User: The target is thioredoxin, with this sequence: MEISKHIYLATTEGCEACRIMERILKQVQRDNVYTFSIQVRDYKLLPEFIRVDLVLTDFPTLIFLENNVIKYNVTGTMSAKKLQEIIKDLHFN

The starting binder is a nanobody, numbered sequentially along its chain: EVQLVESGGGLVQAGESLRLSCAASGSLSTNVRMGWYRQPPGKQREGVAAINHKGYTGYAESVKGRFAISKANAKNTVYLQMNSLRPEDTAVYYCKVRVGRSEYWGQGTQVTVSS

Backbone model:
């Protein structure tokens, strides 16, 4: 079976908030590994279709994909609880 | 709710230029991303160019150097300047606005580039 749901964490060099959000995302992934994958990427290394759509300049940014369609994106850090709420609202659980 | 009105399409010869406009109305937040997509005949819709709330731009590799996206001081209108047009640029061009979890699409405008 192929995973259709992906969460990208877009990062940049020297971004402490990116490290914080990465830790939170990996903690949440432990509980949901079978419903989505996680991709932590420097923003310059994101797939072209994402880079052309979002034009990111603020980090960290979470990007929620299903079947290569961007469903949602949000910038900044958040608690694990808030992240889980977003995952549930998007049916990524 | 956002309403989008596109204009500026048409029939041109290869090498010529066109300028597309997209006026957005309705309720817009300050963190609006605006952009252009196109759907060539018989192909899937693809991203062309986008501009974020800070004015930074991004382009598909196929149009980089030929197309330029910009927006008006009012922040509710986005333009696509298309230079050095090629037959493979023939497509229906759509304006898109993303506000949070919502996407809004224009009706589309036909651009036809003859050889």
């Amino acid at each position: 079976m192929e995973i259709s749901k992906h969460i990208y964490l877009a990062t940049t060099e020297g971004c402490e908030a990116c490290r914080i959000m990465e830790r939170i995302l990996k903690q949440v992934q432990r509980d949901n590994v079978y419903t989505f994958s996680i991709q932590v990427r420097d923003y310059k290394l994101l797939p072209e279709f994402i880079r052309v759509d979002l034009v990111l300049t603020d980090f960290p940014t979470l990007i929620f994909l299903e079947n290569n369609v961007i469903k949602y994106n949000v910038t900044g850090t958040m608690s694990a609880k808030k992240l889980q709420e977003i995952i549930k609202d998007l049916h990524f659980n | 709710e956002v309403q989008l009105v596109e204009s500026g399409g048409g029939l041109v010869q290869a090498g010529e230029s066109l300028r597309l406009s997209c006026a957005a109305s309705g309720s817009l937040s300050t963190n609006v991303r605006m952009g252009w997509y196109r759907q060539p005949p018989g192909k899937q819709r693809e991203g062309v160019a986008a501009i974020n709330h800070k004015g930074y731009t991004g382009y598909a590799e196929s149009v980089k150097g030929r197309f330029a996206i910009s927006k008006a001081n009012a922040k509710n209108t986005v333009y696509l300047q298309m230079n050095s047009l090629r037959p493979e640029d023939t497509a229906v061009y759509y304006c898109k606005v993303r506000v949070g979890r919502s996407e809004y699409w224009g009706q589309g405008t036909q651009v036809t580039v003859s050889s």

Expert: All structures and binding outcomes here are predictions from modeled complexes, not measurements.

User: What does G58T do in the binder's CDR2?

Expert: Predicted affinity is essentially unchanged, so the starting design remains the running best. G58 only grazes target V55. Threonine packs against V55 and target R51 and hydrogen-bonds to the R51 backbone, but these added contacts bring no evident benefit.

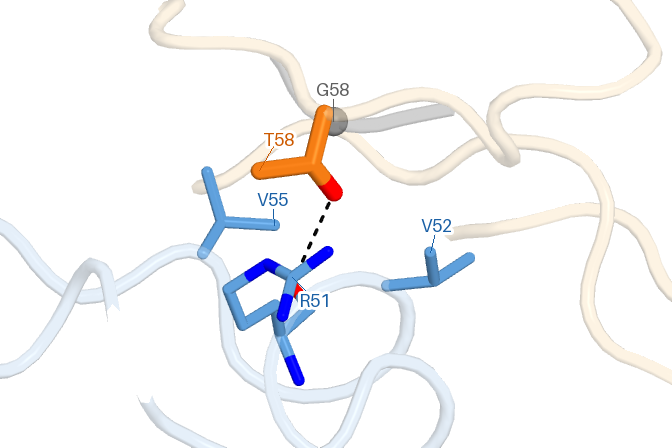
G58T beside target R51, V52 and V55, with the old side chain gray, the new one orange and target residues blue. Dashes in these pictures mark polar contacts in a single prediction; the text goes by what most predictions agree on, which may be fewer bonds.

User: What about N52P, also in CDR2?

Expert: It gives a large predicted loss. Binder N52 rests against target V55 and hydrogen-bonds to both its backbone and target T57. Proline has no side-chain amide to make those bonds, and the variant has no reliable modeled pose.

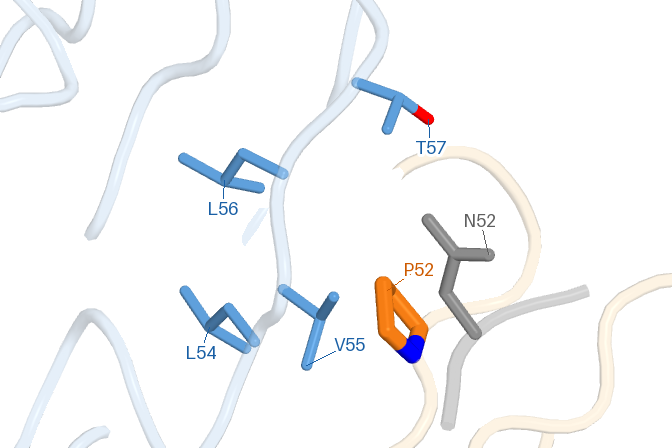
N52P laid onto the earlier pose, near target L54, V55, L56 and T57.

User: And N52L together with Y59I in CDR2 and K96D in CDR3?

Expert: The combination is expected to reduce affinity sharply, and its placement is uncertain. Leucine cannot supply N52's hydrogen bonds, while aspartate puts a negative charge where K96 forms a salt bridge with target D53. Y59 only brushes target V52. The three effects cannot be separated here.

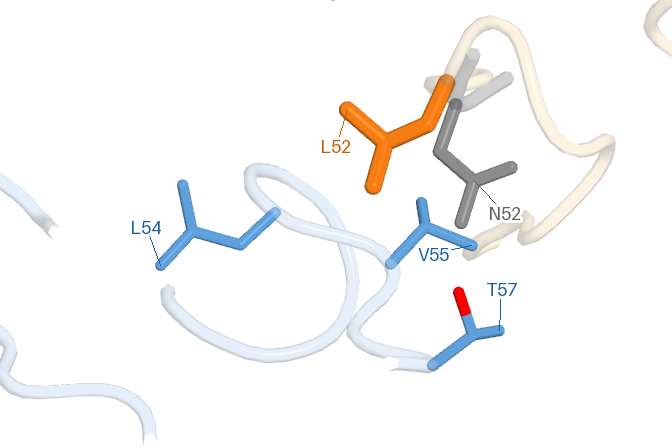
N52L laid onto the earlier pose, near target L54, V55 and T57.

User: How does Y56F fare in CDR2?

Expert: Predicted binding stays about level, and the running best keeps Y56. Both rings lie against target T57, which suggests that the tyrosine hydroxyl contributes little.

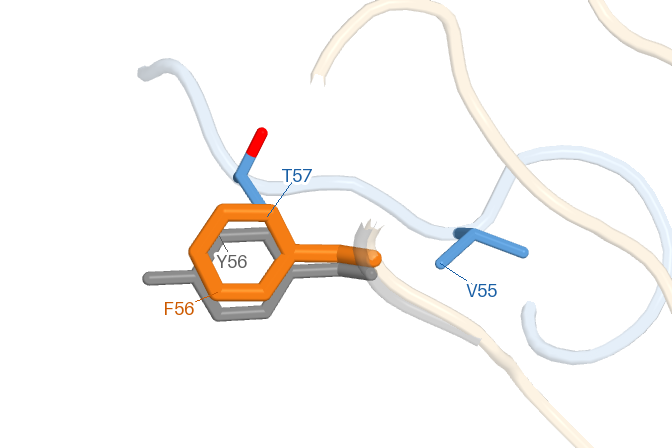
Y56F beside target V55 and T57.

User: What happens with R33L in CDR1?

Expert: A large predicted loss follows, with no dependable pose. Binder R33 packs against target L54 and hydrogen-bonds to its backbone. Leucine is hydrophobic enough for such a neighbor, but it probably falls short for lack of arginine's reach and hydrogen-bond donors.

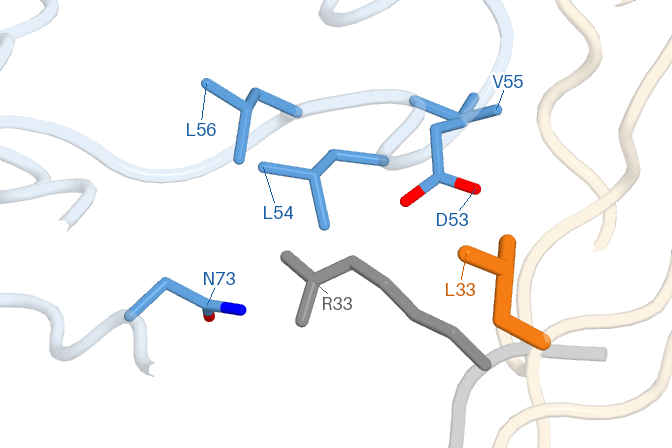
R33L with target D53, L54, V55, L56 and N73.

User: And A50F in CDR2?

Expert: This mutation is expected to reduce affinity greatly. The small methyl group of A50 sits against target D53, and a phenyl ring plausibly crowds that aspartate and its polar partners. The variant does not settle into a clear pose, so crowding remains an inference.

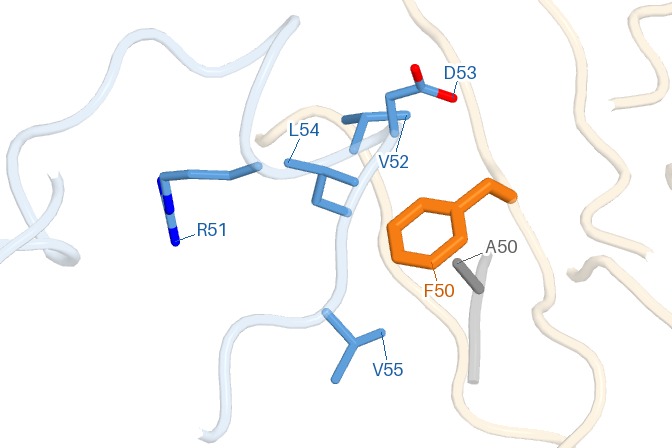
A50F beside target R51 through V55.

User: What does K96N do in CDR3?

Expert: The result is a large predicted loss and an unresolved pose. Neutral, shorter asparagine cannot replace the lysine's salt bridge with target D53. This single mutation points to a need for a long, positive side chain here, consistent with the combination containing K96D.

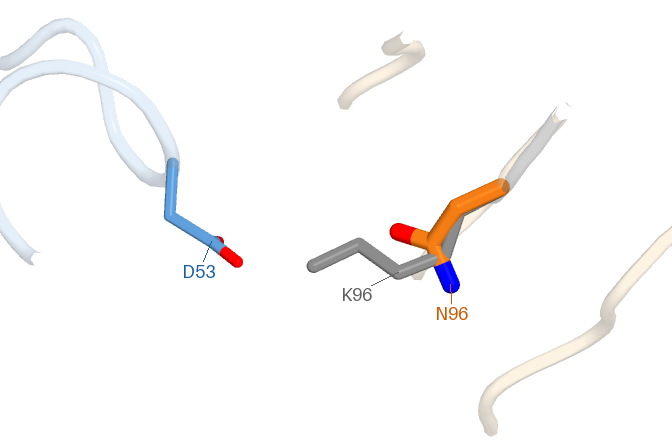
K96N laid onto the earlier pose, near target D53.

User: How about R98E, also in CDR3?

Expert: Affinity is expected to fall steeply, and no trustworthy pose emerges. Binder R98 forms another salt bridge with target D53 and packs against target I70. Glutamate gives up arginine's shape and likely repels D53, which already has binder E103 nearby.

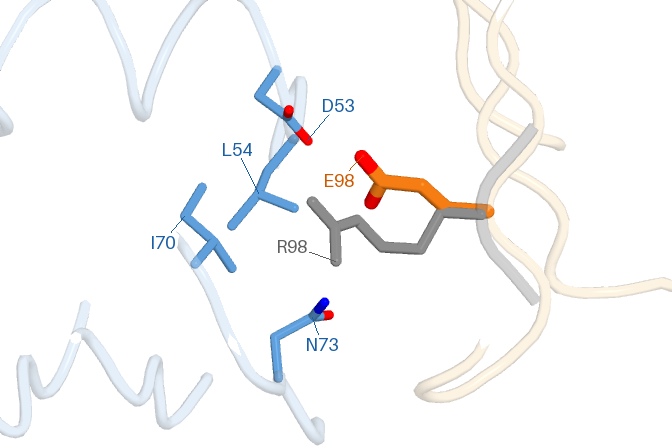
R98E laid onto the earlier pose, near target D53, L54, I70 and N73.

User: What comes of N52G?

Expert: It brings a large predicted loss, without a well-defined complex. Glycine removes the side chain that engages target V55 and T57. Since it adds no bulk, missing interactions explain the sensitivity of this position better than crowding alone.

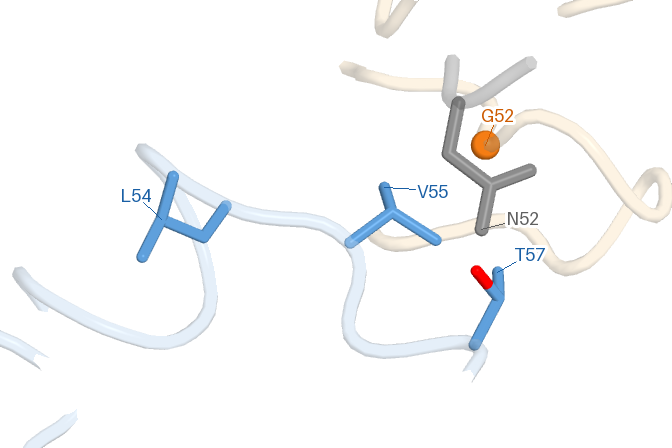
N52G with target L54, V55 and T57.

User: And R33F, R98N and R101M together, across CDR1 and CDR3?

Expert: Together they are expected to reduce affinity severely, leaving the pose uncertain. They replace three arginines: R33 at target L54, R98 at target D53 and I70, and R101 against target Y72. A backbone hydrogen bond and a salt bridge are plausible casualties, but no single mutation can be blamed.

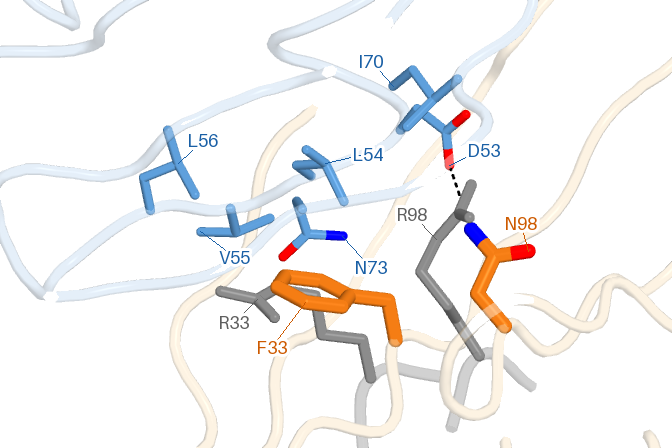
R33F and R98N with target D53, L54, V55, L56, I70 and N73.

User: What does Y59D do in CDR2?

Expert: It yields a predicted gain, and this variant becomes the running best. Tyrosine and aspartate both make only glancing contact with target V52, so the contacts do not explain the improvement.

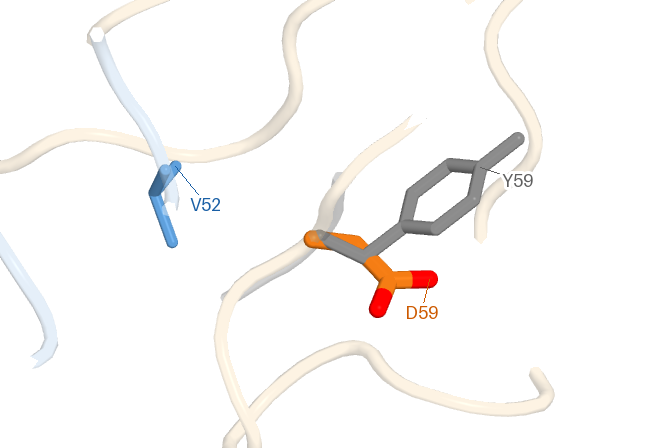
Y59D beside target V52.

User: What about R101N in CDR3?

Expert: It is expected to enhance affinity and joins Y59D in the running best. In the preceding model, R101 packs against target Y72 and forms a salt bridge with target D89. Asparagine keeps the Y72 packing and hydrogen-bonds to both the backbone and side chain of target N73. A short amide seems well suited to this strand, apparently outweighing the loss of the salt bridge and of binder R98's contact with target I70.

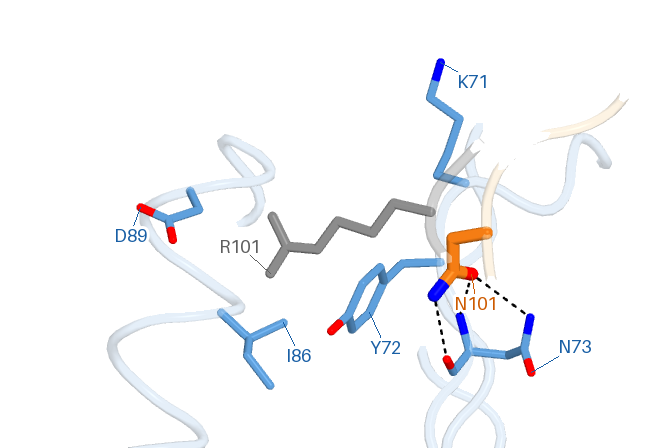
R101N with target K71, Y72, N73, I86 and D89.

User: How does R98K fare?

Expert: The predicted loss is large. In the running best, R98 pairs with target D53 and packs against target L54. Lysine retains the salt bridge but loses the packing. Positive charge alone therefore seems insufficient, and arginine's broad, flat guanidinium group may be what fits.

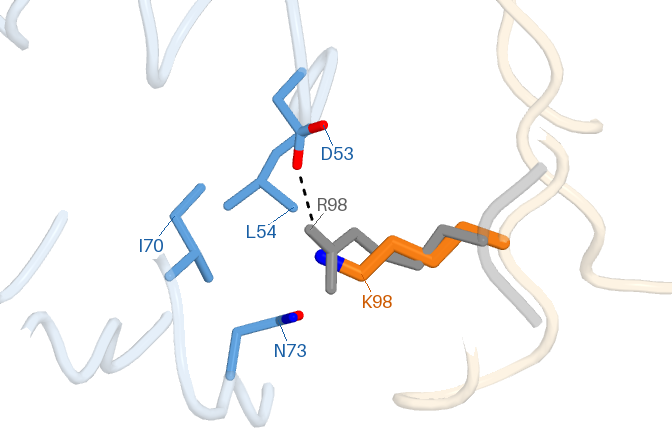
R98K with target D53, L54, I70 and N73.

User: And N52V?

Expert: Valine is expected to reduce affinity markedly, with no convincing pose. Like proline and glycine, it lacks the polar side chain that bonds to target T57 and the V55 backbone. A hydrophobic surface apparently cannot compensate.

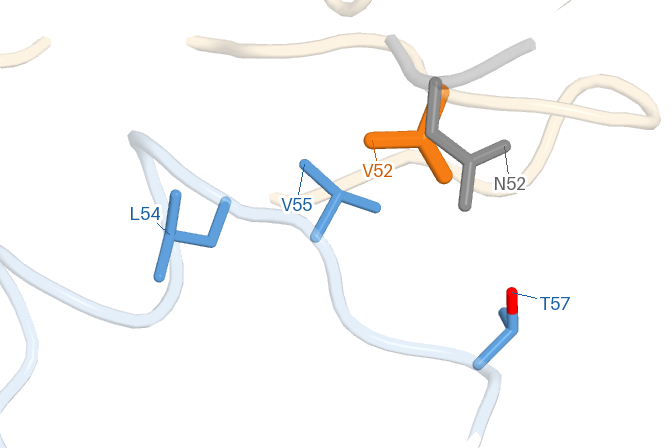
N52V laid onto the earlier pose, near target L54, V55 and T57.

User: What happens with G58A in CDR2, plus V99D and G100N in CDR3?

Expert: The trio gives a predicted gain, and all three enter the running best. Where G58 skims target V52 and V55, alanine packs against V55. Binder position 99 has no consistent target contact before or after, and position 100 just brushes target N73 either way. The new packing may help, but threonine also packs there without benefit, and no variant isolates any of the three.

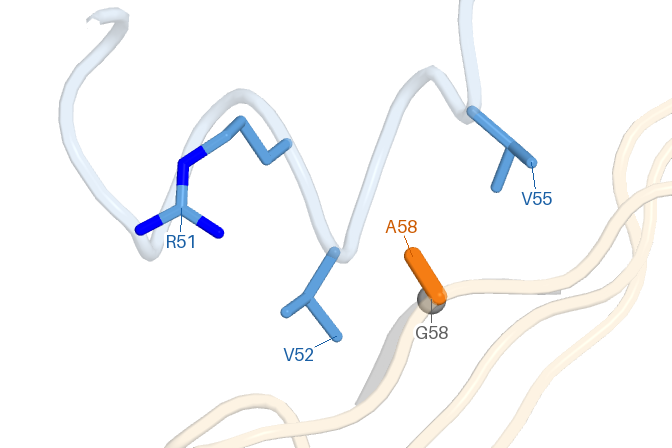
G58A beside target R51, V52 and V55.

User: What does R98M do?

Expert: It produces a predicted loss and is not carried forward. Methionine loses the packing against target L54 and the salt bridge with target D53, which it now scarcely reaches. Binder R33 trades its L54 backbone bond for a salt bridge and a backbone hydrogen bond with D53, while binder E103 is no longer close to that like charge. This rearrangement may explain why the loss is milder than with lysine, although the two are compared with different running bests.

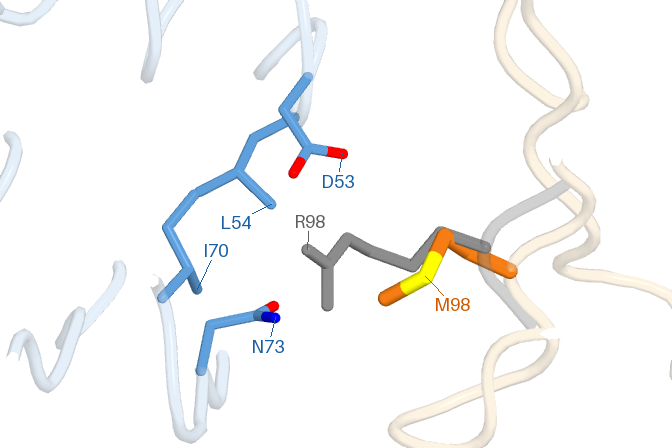
R98M with target D53, L54, I70 and N73.

User: Which design is best overall, and what does this target want from a binder?

Expert: The best carries G58A, Y59D, V99D, G100N and R101N, with a confidently modeled interface and a large predicted gain over the start: EVQLVESGGGLVQAGESLRLSCAASGSLSTNVRMGWYRQPPGKQREGVAAINHKGYTADAESVKGRFAISKANAKNTVYLQMNSLRPEDTAVYYCKVRDNNSEYWGQGTQVTVSS

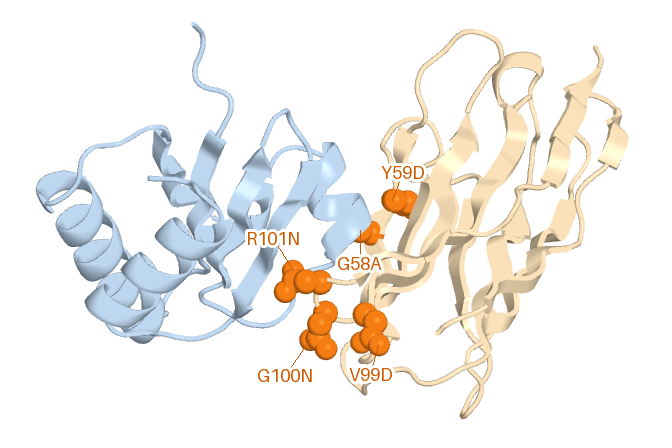
The final complex, with the target pale blue, the binder pale orange and side chains that differ from the start as orange spheres.

The predictions favor surrounding target D53 with salt bridges from binder K96 and R98 and a hydrogen bond from framework Y37. Along the adjoining target residues, they favor arginine at binder position 33 for L54 and asparagine at 52 for V55 and T57, each combining packing with a bond to the backbone. Asparagine at 101 suits target Y72 and N73.

Either tyrosine or phenylalanine serves at binder position 56. Alanine at 58 and aspartates or asparagine at 59, 99 and 100 belong to the favored design, though their contributions are unexplained. Binder K54 pairs with target D58, and the backbone of binder E61 bonds to target E48, but neither position is tested.

The predictions argue against bulk at binder position 50, nonpolar replacements at 33 or 52, removing the positive charge at 96, and replacing R98, even with lysine.